Side-chain edits in a nanobody against a DUF402 protein

The target is a DUF402 domain-containing protein from Exiguobacterium: MIKKRYADRRDWRRITQRHYVHEQVENEVFNGHVTLLQLIEVTSPLDVRYGDEIVRIADAGYVWVQQFPIDAHHAVTSMYDAAGQLVQTYIDICLRTGLEDGRVYWEDLFLDLIALPSGQVVSRCG

The starting nanobody, numbered sequentially along its chain, is: DVQLQESGGGLVQAGGSLRLSCAASGSISSFDIVGWWRQAPGKEREFVARIILNLITELADSVKGRFTISIDSAENTLALQMNRLKPEDTAVYYCFAARFKNYWGQGTQVTVSS

Backbone model:
């Protein structure tokens, strides 16, 4: 039910070449970890179906901006296509987030909210 | 809904400078990404510059060293300072902001003459 995941996505075999940046941030708007994951090369594109809508969330040139607020029970991944446009906002509900040996992680509870640029919001359990 | 309005476009000779501004109906610093794209006649819209989470700045290779992107908190505007302009910088420049949705301005024309 609970799975530890890492922001660098090193265990995700779809990404064959990546650029990864991690910043720890404390300012008036945000306190936590911010990571930028650039998908340079992938084995194949990743499409996700939400009802009648199919959204491509990963492909070469895509950028994921991942946010991990301190002492929060959620993480946010904003996914941008190769042309720079937002295609999806993915909100993971998690038991905790943190730093382990320099790697940003979260403990996934498999309860998610997805916001699409159309204004549609999807929830998933499982 | 968020409204974005560009200003500062115009005609300038090559080697000149222009400063574009983008006003937002909400706080410009509340977006995950704010930036500038441009579209020349007959070409696809292309990335120019963006600020991610008010922290990370990215510029297209073609404008590095010539353009600077910034947020003016006092004016609540996004700015693009364009120096050493070239004829190939001629395009409609669009302000862009994203958080949950993509928002585009209507565009402002920049024309660089020889």
């Amino acid at each position: 039910m609970i799975k530890k995941r890492y922001a660098d996505r090193r265990d995700w075999r779809r990404i064959t070449q990546r650029h990864y940046v991690h910043e720890q941030v404390e300012n008036e708007v945000f306190n936590g970890h911010v990571t930028l994951l650039q998908l340079i090369e992938v084995t194949s594109p990743l499409d996700v179906r939400y009802g009648d809508e199919i959204v491509r969330i990963a492909d070469a040139g895509y950028v994921w901006v991942q946010q991990f607020p301190i002492d929060a029970h959620h993480a946010v991944t904003s996914m941008y296509d190769a042309a720079g446009q937002l295609v999806q906002t993915y909100i993971d509900i998690c038991l905790r987030t943190g730093l382990e040996d320099g790697r940003v992680y979260w403990e996934d509870l498999f309860l998610d909210l997805i916001a699409l640029p159309s204004g549609q919001v999807v929830s998933r359990c499982g | 809904d968020v409204q974005l309005q560009e200003s500062g476009g115009g005609l300038v000779q090559a080697g000149g400078s222009l400063r574009l501004s983008c006003a937002a109906s909400g706080s410009i610093s509340s977006f995950d990404i704010v930036g500038w794209w441009r579209q020349a006649p007959g070409k696809e819209r292309e990335f120019v510059a963006r600020i991610i989470l008010n922290l990370i700045t990215e510029l297209a290779d073609s404008v590095k060293g010539r353009f600077t992107i910034s947020i003016d908190s006092a004016e609540n505007t996004l700015a693009l300072q364009m120096n050493r302009l070239k004829p190939e910088d001629t395009a409609v420049y669009y302000c862009f902001a994203a958080r949950f949705k993509n928002y585009w301005g209507q565009g402002t024309q920049v024309t660089v003459s020889s």

All structures and outcomes here are computed predictions, with no laboratory measurement behind them.

The first trial evaluates Ile52→Met, Glu58→Gln and Phe100→Pro. This nanobody is predicted to bind far more weakly than the parent sequence, meaning the best design so far. In the parent, Ile52 rests on target Leu36 and Val65, Glu58 grazes target Leu36 and Gln38, and Phe100 lies against target Thr89. The variant cannot be placed reliably. Proline may distort the CDR3 loop, but the three effects are inseparable.

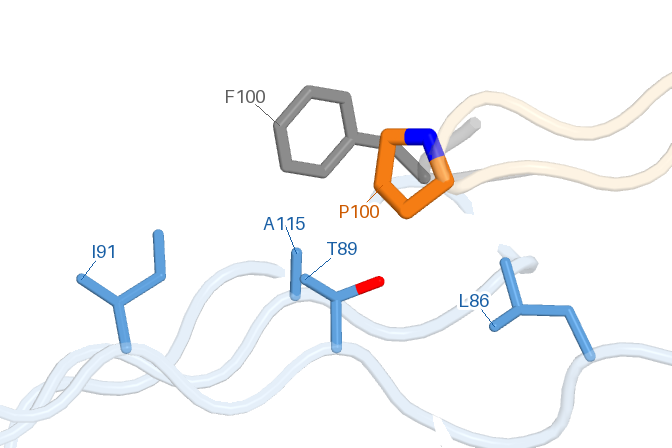
Phe100→Pro overlaid on the parent's pose, with the old side chain gray, the new one orange, and target Leu86, Thr89, Ile91 and Ala115 blue. Dashes in these pictures mark polar contacts in a single prediction; the text counts only contacts that most of the models share.

With Phe100→Ile and Asn102→Gln, predicted binding worsens sharply. The binder's Asn102 normally fits against target Gln85 and Leu86 and hydrogen-bonds to the Leu86 backbone. Glutamine's extra carbon could misplace the amide, although the modelled complex is too uncertain to show this.

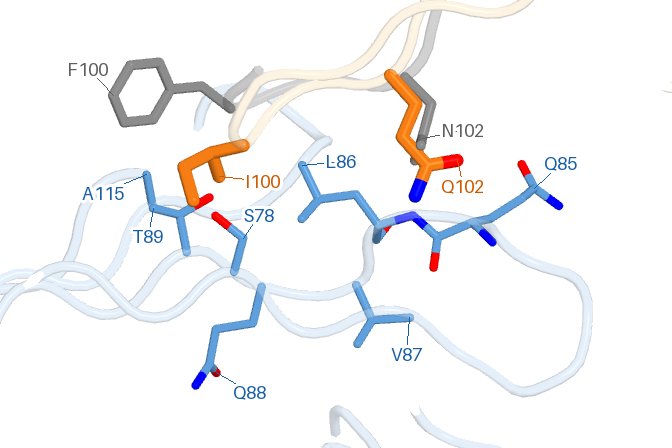
Phe100→Ile and Asn102→Gln overlaid on the parent's pose, near target Gln85, Leu86 and Thr89.

After Phe100→Leu and Asn102→Leu, the binder is expected to hold the target much more loosely. No dependable arrangement replaces the parent's contacts with target Gln85, Leu86 and Thr89. Leucine is close to asparagine in size, but its side chain cannot hydrogen-bond, which may contribute.

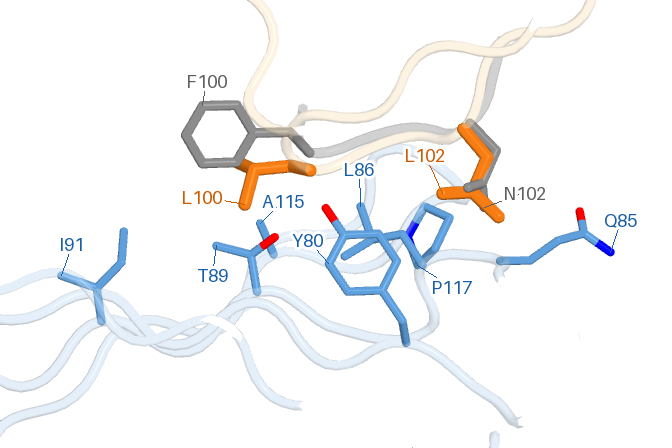
Phe100→Leu and Asn102→Leu overlaid on the parent's pose, near target Gln85, Leu86 and Thr89.

The pair Asn54→Asp and Lys101→Arg is favorable for predicted binding, and both edits enter the parent sequence. Binder position 54 has no persistent contact before or after, and Arg101 leans on target Pro117 as lysine did. The contacts do not explain the gain.

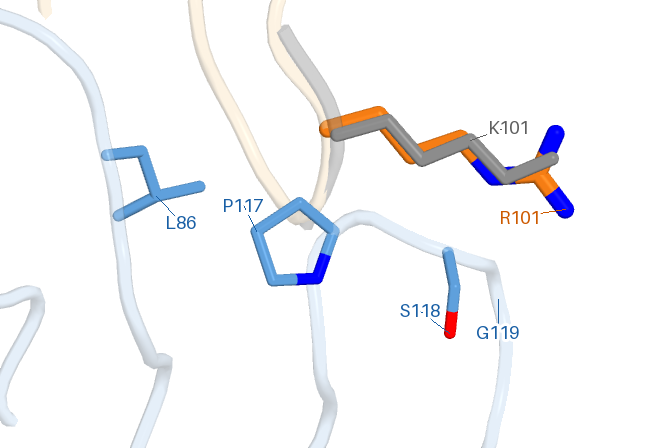
Lys101→Arg beside target Leu86, Pro117, Ser118 and Gly119.

For Glu58→Asp, Arg99→Ser and Phe100→Ile, the computed verdict is strongly detrimental. In the current parent, Glu58 hydrogen-bonds to target Gln38, Arg99 brushes target Gln67 and Leu86, and Phe100 meets target Thr89. The shorter aspartate might not reach its partner, but with no trustworthy structure the cause stays open.

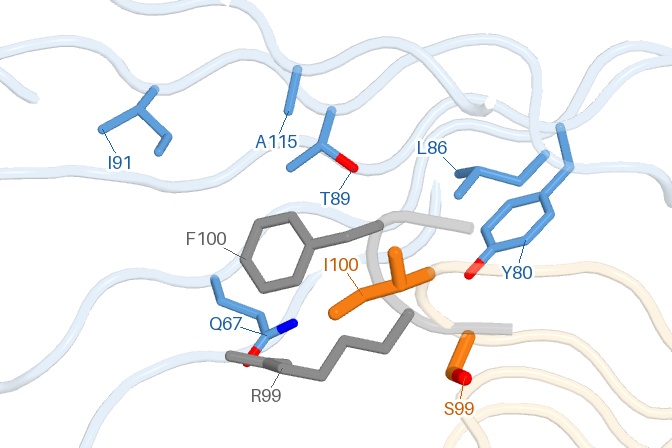
Phe100→Ile and Arg99→Ser with target Gln67, Leu86 and Thr89.

The next trial evaluates Arg50→Leu, Ile56→Val and Ala98→Ile. This variant is predicted to bind far more weakly than the parent sequence. Beforehand, binder Arg50 skims target Val63 and Gly84, while binder Ile56 and Ala98 sit against target Leu36 and Tyr80, respectively. The new contacts are uncertain, but isoleucine may be too bulky for the space that alanine's methyl group occupies.

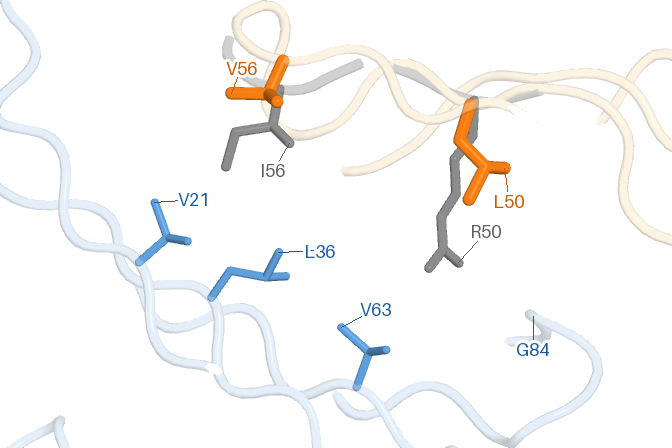
Ile56→Val and Arg50→Leu overlaid on the parent's pose, near target Val21, Leu36, Val63 and Gly84.

Modelled binding with Leu53→Met improves, and the edit is kept. In CDR2, leucine touched target Val34, Val65 and Gln67. Methionine retains Val34 and Gln67, while binder Leu55 gains contact with target Glu23. A flexible, unbranched side chain may let the loop settle better on these target strands.

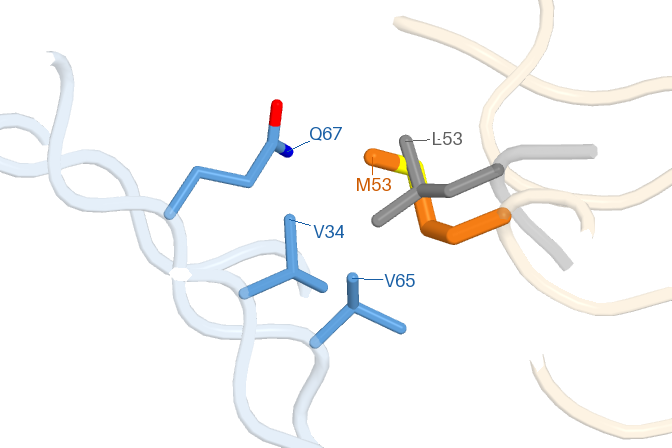
Leu53→Met with target Val34, Val65 and Gln67.

After Phe100→Leu and Asn102→Ala, the binder's predicted grip is far looser than the parent's, and its position on the target is unresolved. Alanine lacks the amide with which binder Asn102 can bond to the backbone of target Leu86. That is a plausible cause, though the swap beside target Thr89 may also matter.

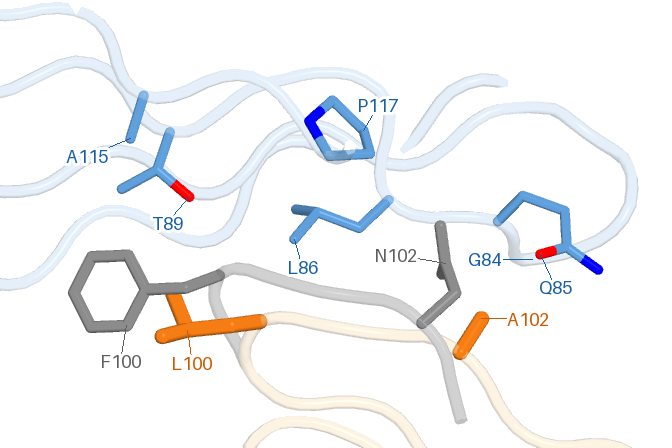
Phe100→Leu and Asn102→Ala with target Gln85, Leu86 and Thr89.

Asn102→Arg alone is highly unfavorable for predicted binding. No convincing complex emerges, and this time the loss belongs to one position. Arginine can donate hydrogen bonds, but it is probably too long to reproduce asparagine's close fit against target Gln85 and the Leu86 backbone.

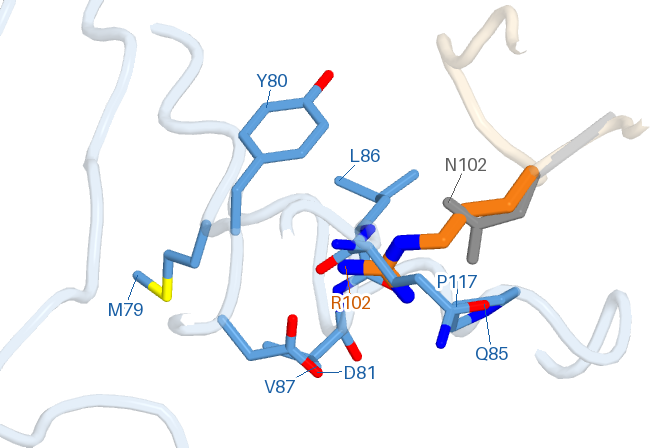
Asn102→Arg overlaid on the parent's pose, near target Tyr80, Gln85 and Leu86.

The variant with Ile33→Tyr, Met53→Phe and Phe96→Pro is computed to be strongly detrimental to binding. Binder Tyr33 stays on target Tyr80, binder Phe53 adds target Phe30 and Val65, and binder Glu58 gains target Leu36 and a hydrogen bond to His19. However, proline gives up light contact with target Gly84 and Gln85, binder Trp37 loses its hydrogen bond to the target's Ala83 backbone, and binder Arg101 leaves target Pro117. Proline may disturb the strand leading into CDR3. Whatever the cause, added contacts do not guarantee a better design.

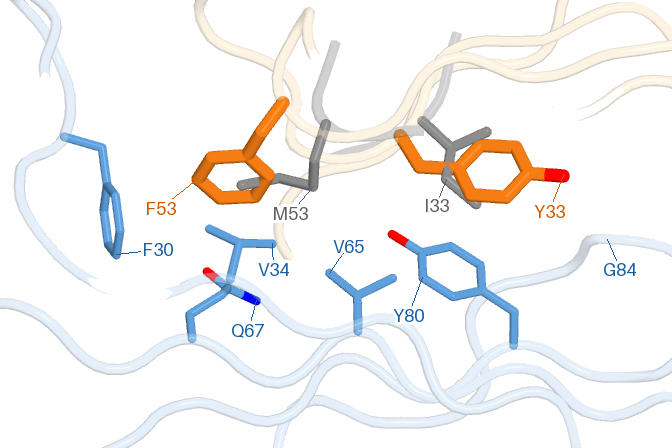
Met53→Phe and Ile33→Tyr with target Phe30, Val34, Val65, Gln67 and Tyr80.

Arg101→Gly is evaluated next, and this binder is predicted to bind more weakly than the parent sequence. Arginine lay against target Pro117, whereas glycine only grazes target Leu86. Lost packing or a more flexible CDR3 could account for the decline.

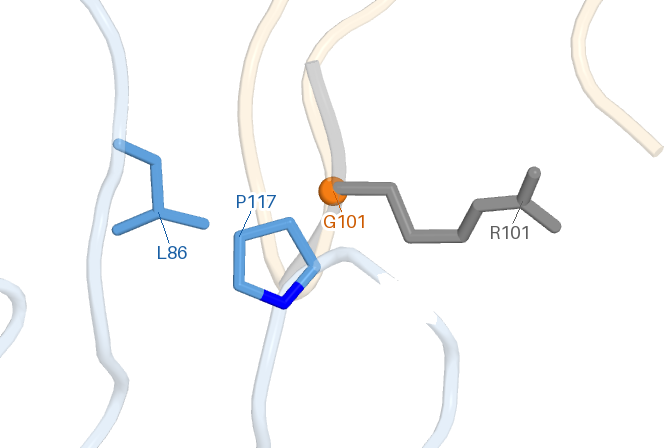
Arg101→Gly with target Leu86 and Pro117.

Predicted binding with Ala98→Val worsens greatly. The binder's alanine sits directly against target Tyr80, and with valine the binder finds no reliable placement. That two extra methyl groups cost so much suggests there is little room beside the ring, consistent with the earlier variant carrying isoleucine here.

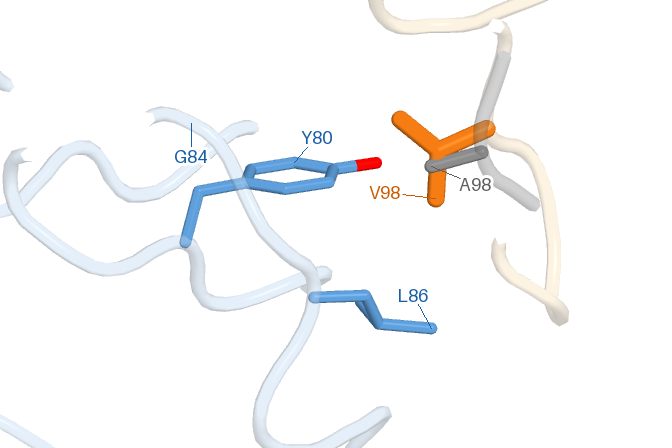
Ala98→Val with target Tyr80, Gly84 and Leu86.

After Phe100→Trp, the binder is expected to hold on about as tightly as the parent sequence, which stays unchanged. The larger ring keeps target Thr89 and also reaches Ile91 and Ala115. This site seems to accommodate extra bulk without rewarding it.

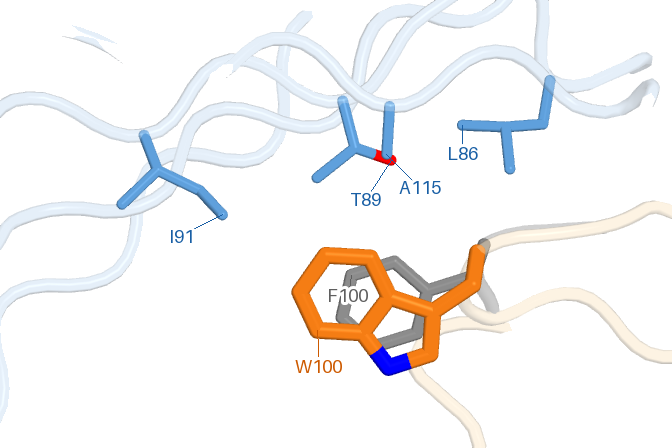
Phe100→Trp with target Leu86, Thr89, Ile91 and Ala115.

Together, Ile33→Leu, Leu55→Val and Phe100→Ile are favorable for modelled binding, and all three are carried forward. Binder Leu33 keeps target Tyr80, binder Val55 keeps target Glu23 and Val25, and binder Ile100 touches target Ala115 as well as Thr89. Elsewhere, binder Ile56 gains target Val34 and Thr35, and binder Glu58 hydrogen-bonds to target His19. Binder Trp37 and Arg101 lose, respectively, the hydrogen bond to target Ala83 and the contact with target Pro117.

Closer seating of CDR2 may outweigh those losses, though no single edit can be credited. Phe100→Ile also appeared in two much poorer variants, so their accompanying edits or sequence background probably mattered.

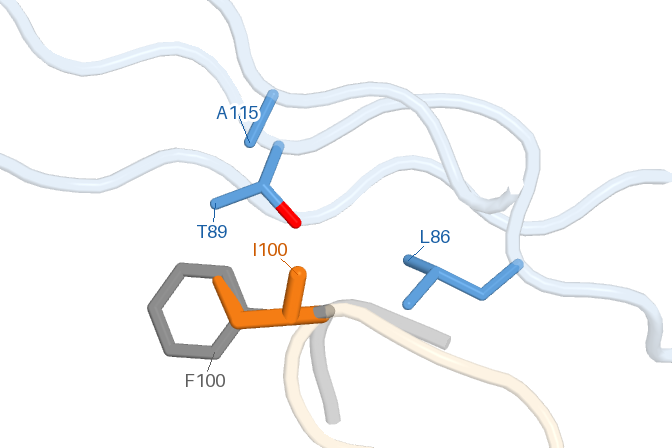
Phe100→Ile with target Leu86, Thr89 and Ala115.

For Ile52→Leu, the computed verdict is detrimental. Both isomers touch target Leu36 and Val65, but binder Trp37 and Ile56 lose their packing against target Ala83 and Thr35, respectively. Binder Arg101 gains a hydrogen bond to the target's Pro117 backbone, which does not compensate. Moving the side chain's branch point may shift how the whole binder sits.

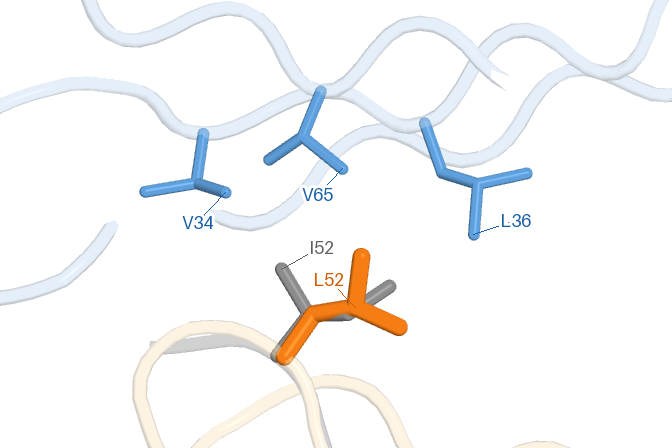
Ile52→Leu with target Val34, Leu36 and Val65.

Predicted binding with Asp54→Gln holds steady, and the edit is not kept. Aspartate only skims target Asn27, and glutamine skims both Asn27 and Val29. Such a peripheral position probably contributes little with either side chain.

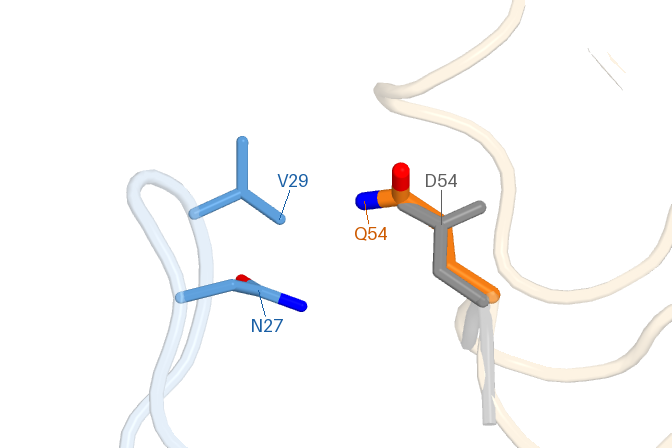
Asp54→Gln with target Asn27 and Val29.

The best design carries Ile33→Leu, Leu53→Met, Asn54→Asp, Leu55→Val, Phe100→Ile and Lys101→Arg. Its interface is confidently modelled, and it is predicted to bind far better than the starting nanobody. Its sequence is: DVQLQESGGGLVQAGGSLRLSCAASGSISSFDLVGWWRQAPGKEREFVARIIMDVITELADSVKGRFTISIDSAENTLALQMNRLKPEDTAVYYCFAARIRNYWGQGTQVTVSS

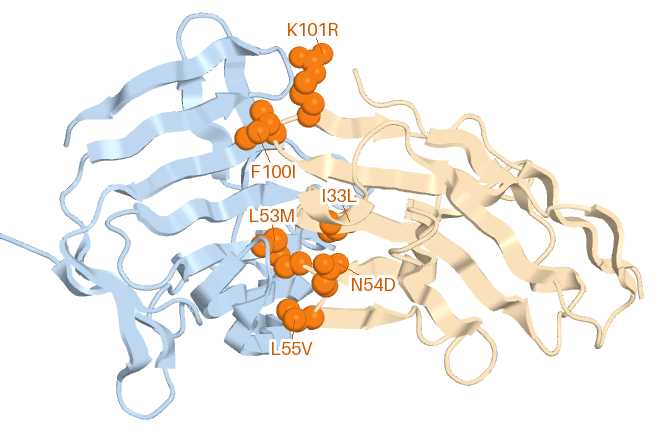
The final complex, with the target pale blue, the binder pale orange and side chains that differ from the start as orange spheres.

The predictions favor a binder that covers two largely hydrophobic areas of this target. On the strands bearing target Val25, Val34, Leu36 and Val65, they favor a nonpolar CDR2: isoleucine rather than leucine at 52, flexible methionine at 53, and aliphatic residues at 55 and 56. Binder Glu58 and Asp32 add hydrogen bonds to target His19 and Gln67, respectively.

From target Tyr80 to Thr89, close fit appears to matter most. Binder Leu33, Phe96 and the small Ala98 gather on the tyrosine, and binder Asn102 bonds to the target's Leu86 backbone. The framework's Trp37 and Trp104 cover target Ala83 through Gln85. Binder position 100 accepts hydrophobic side chains from isoleucine to tryptophan, and 54 tolerates different polar ones. The predictions argue against enlarging binder Ala98, replacing Asn102 or reducing Arg101 to glycine and, less certainly because it was never tried alone, against proline at 96 or 100.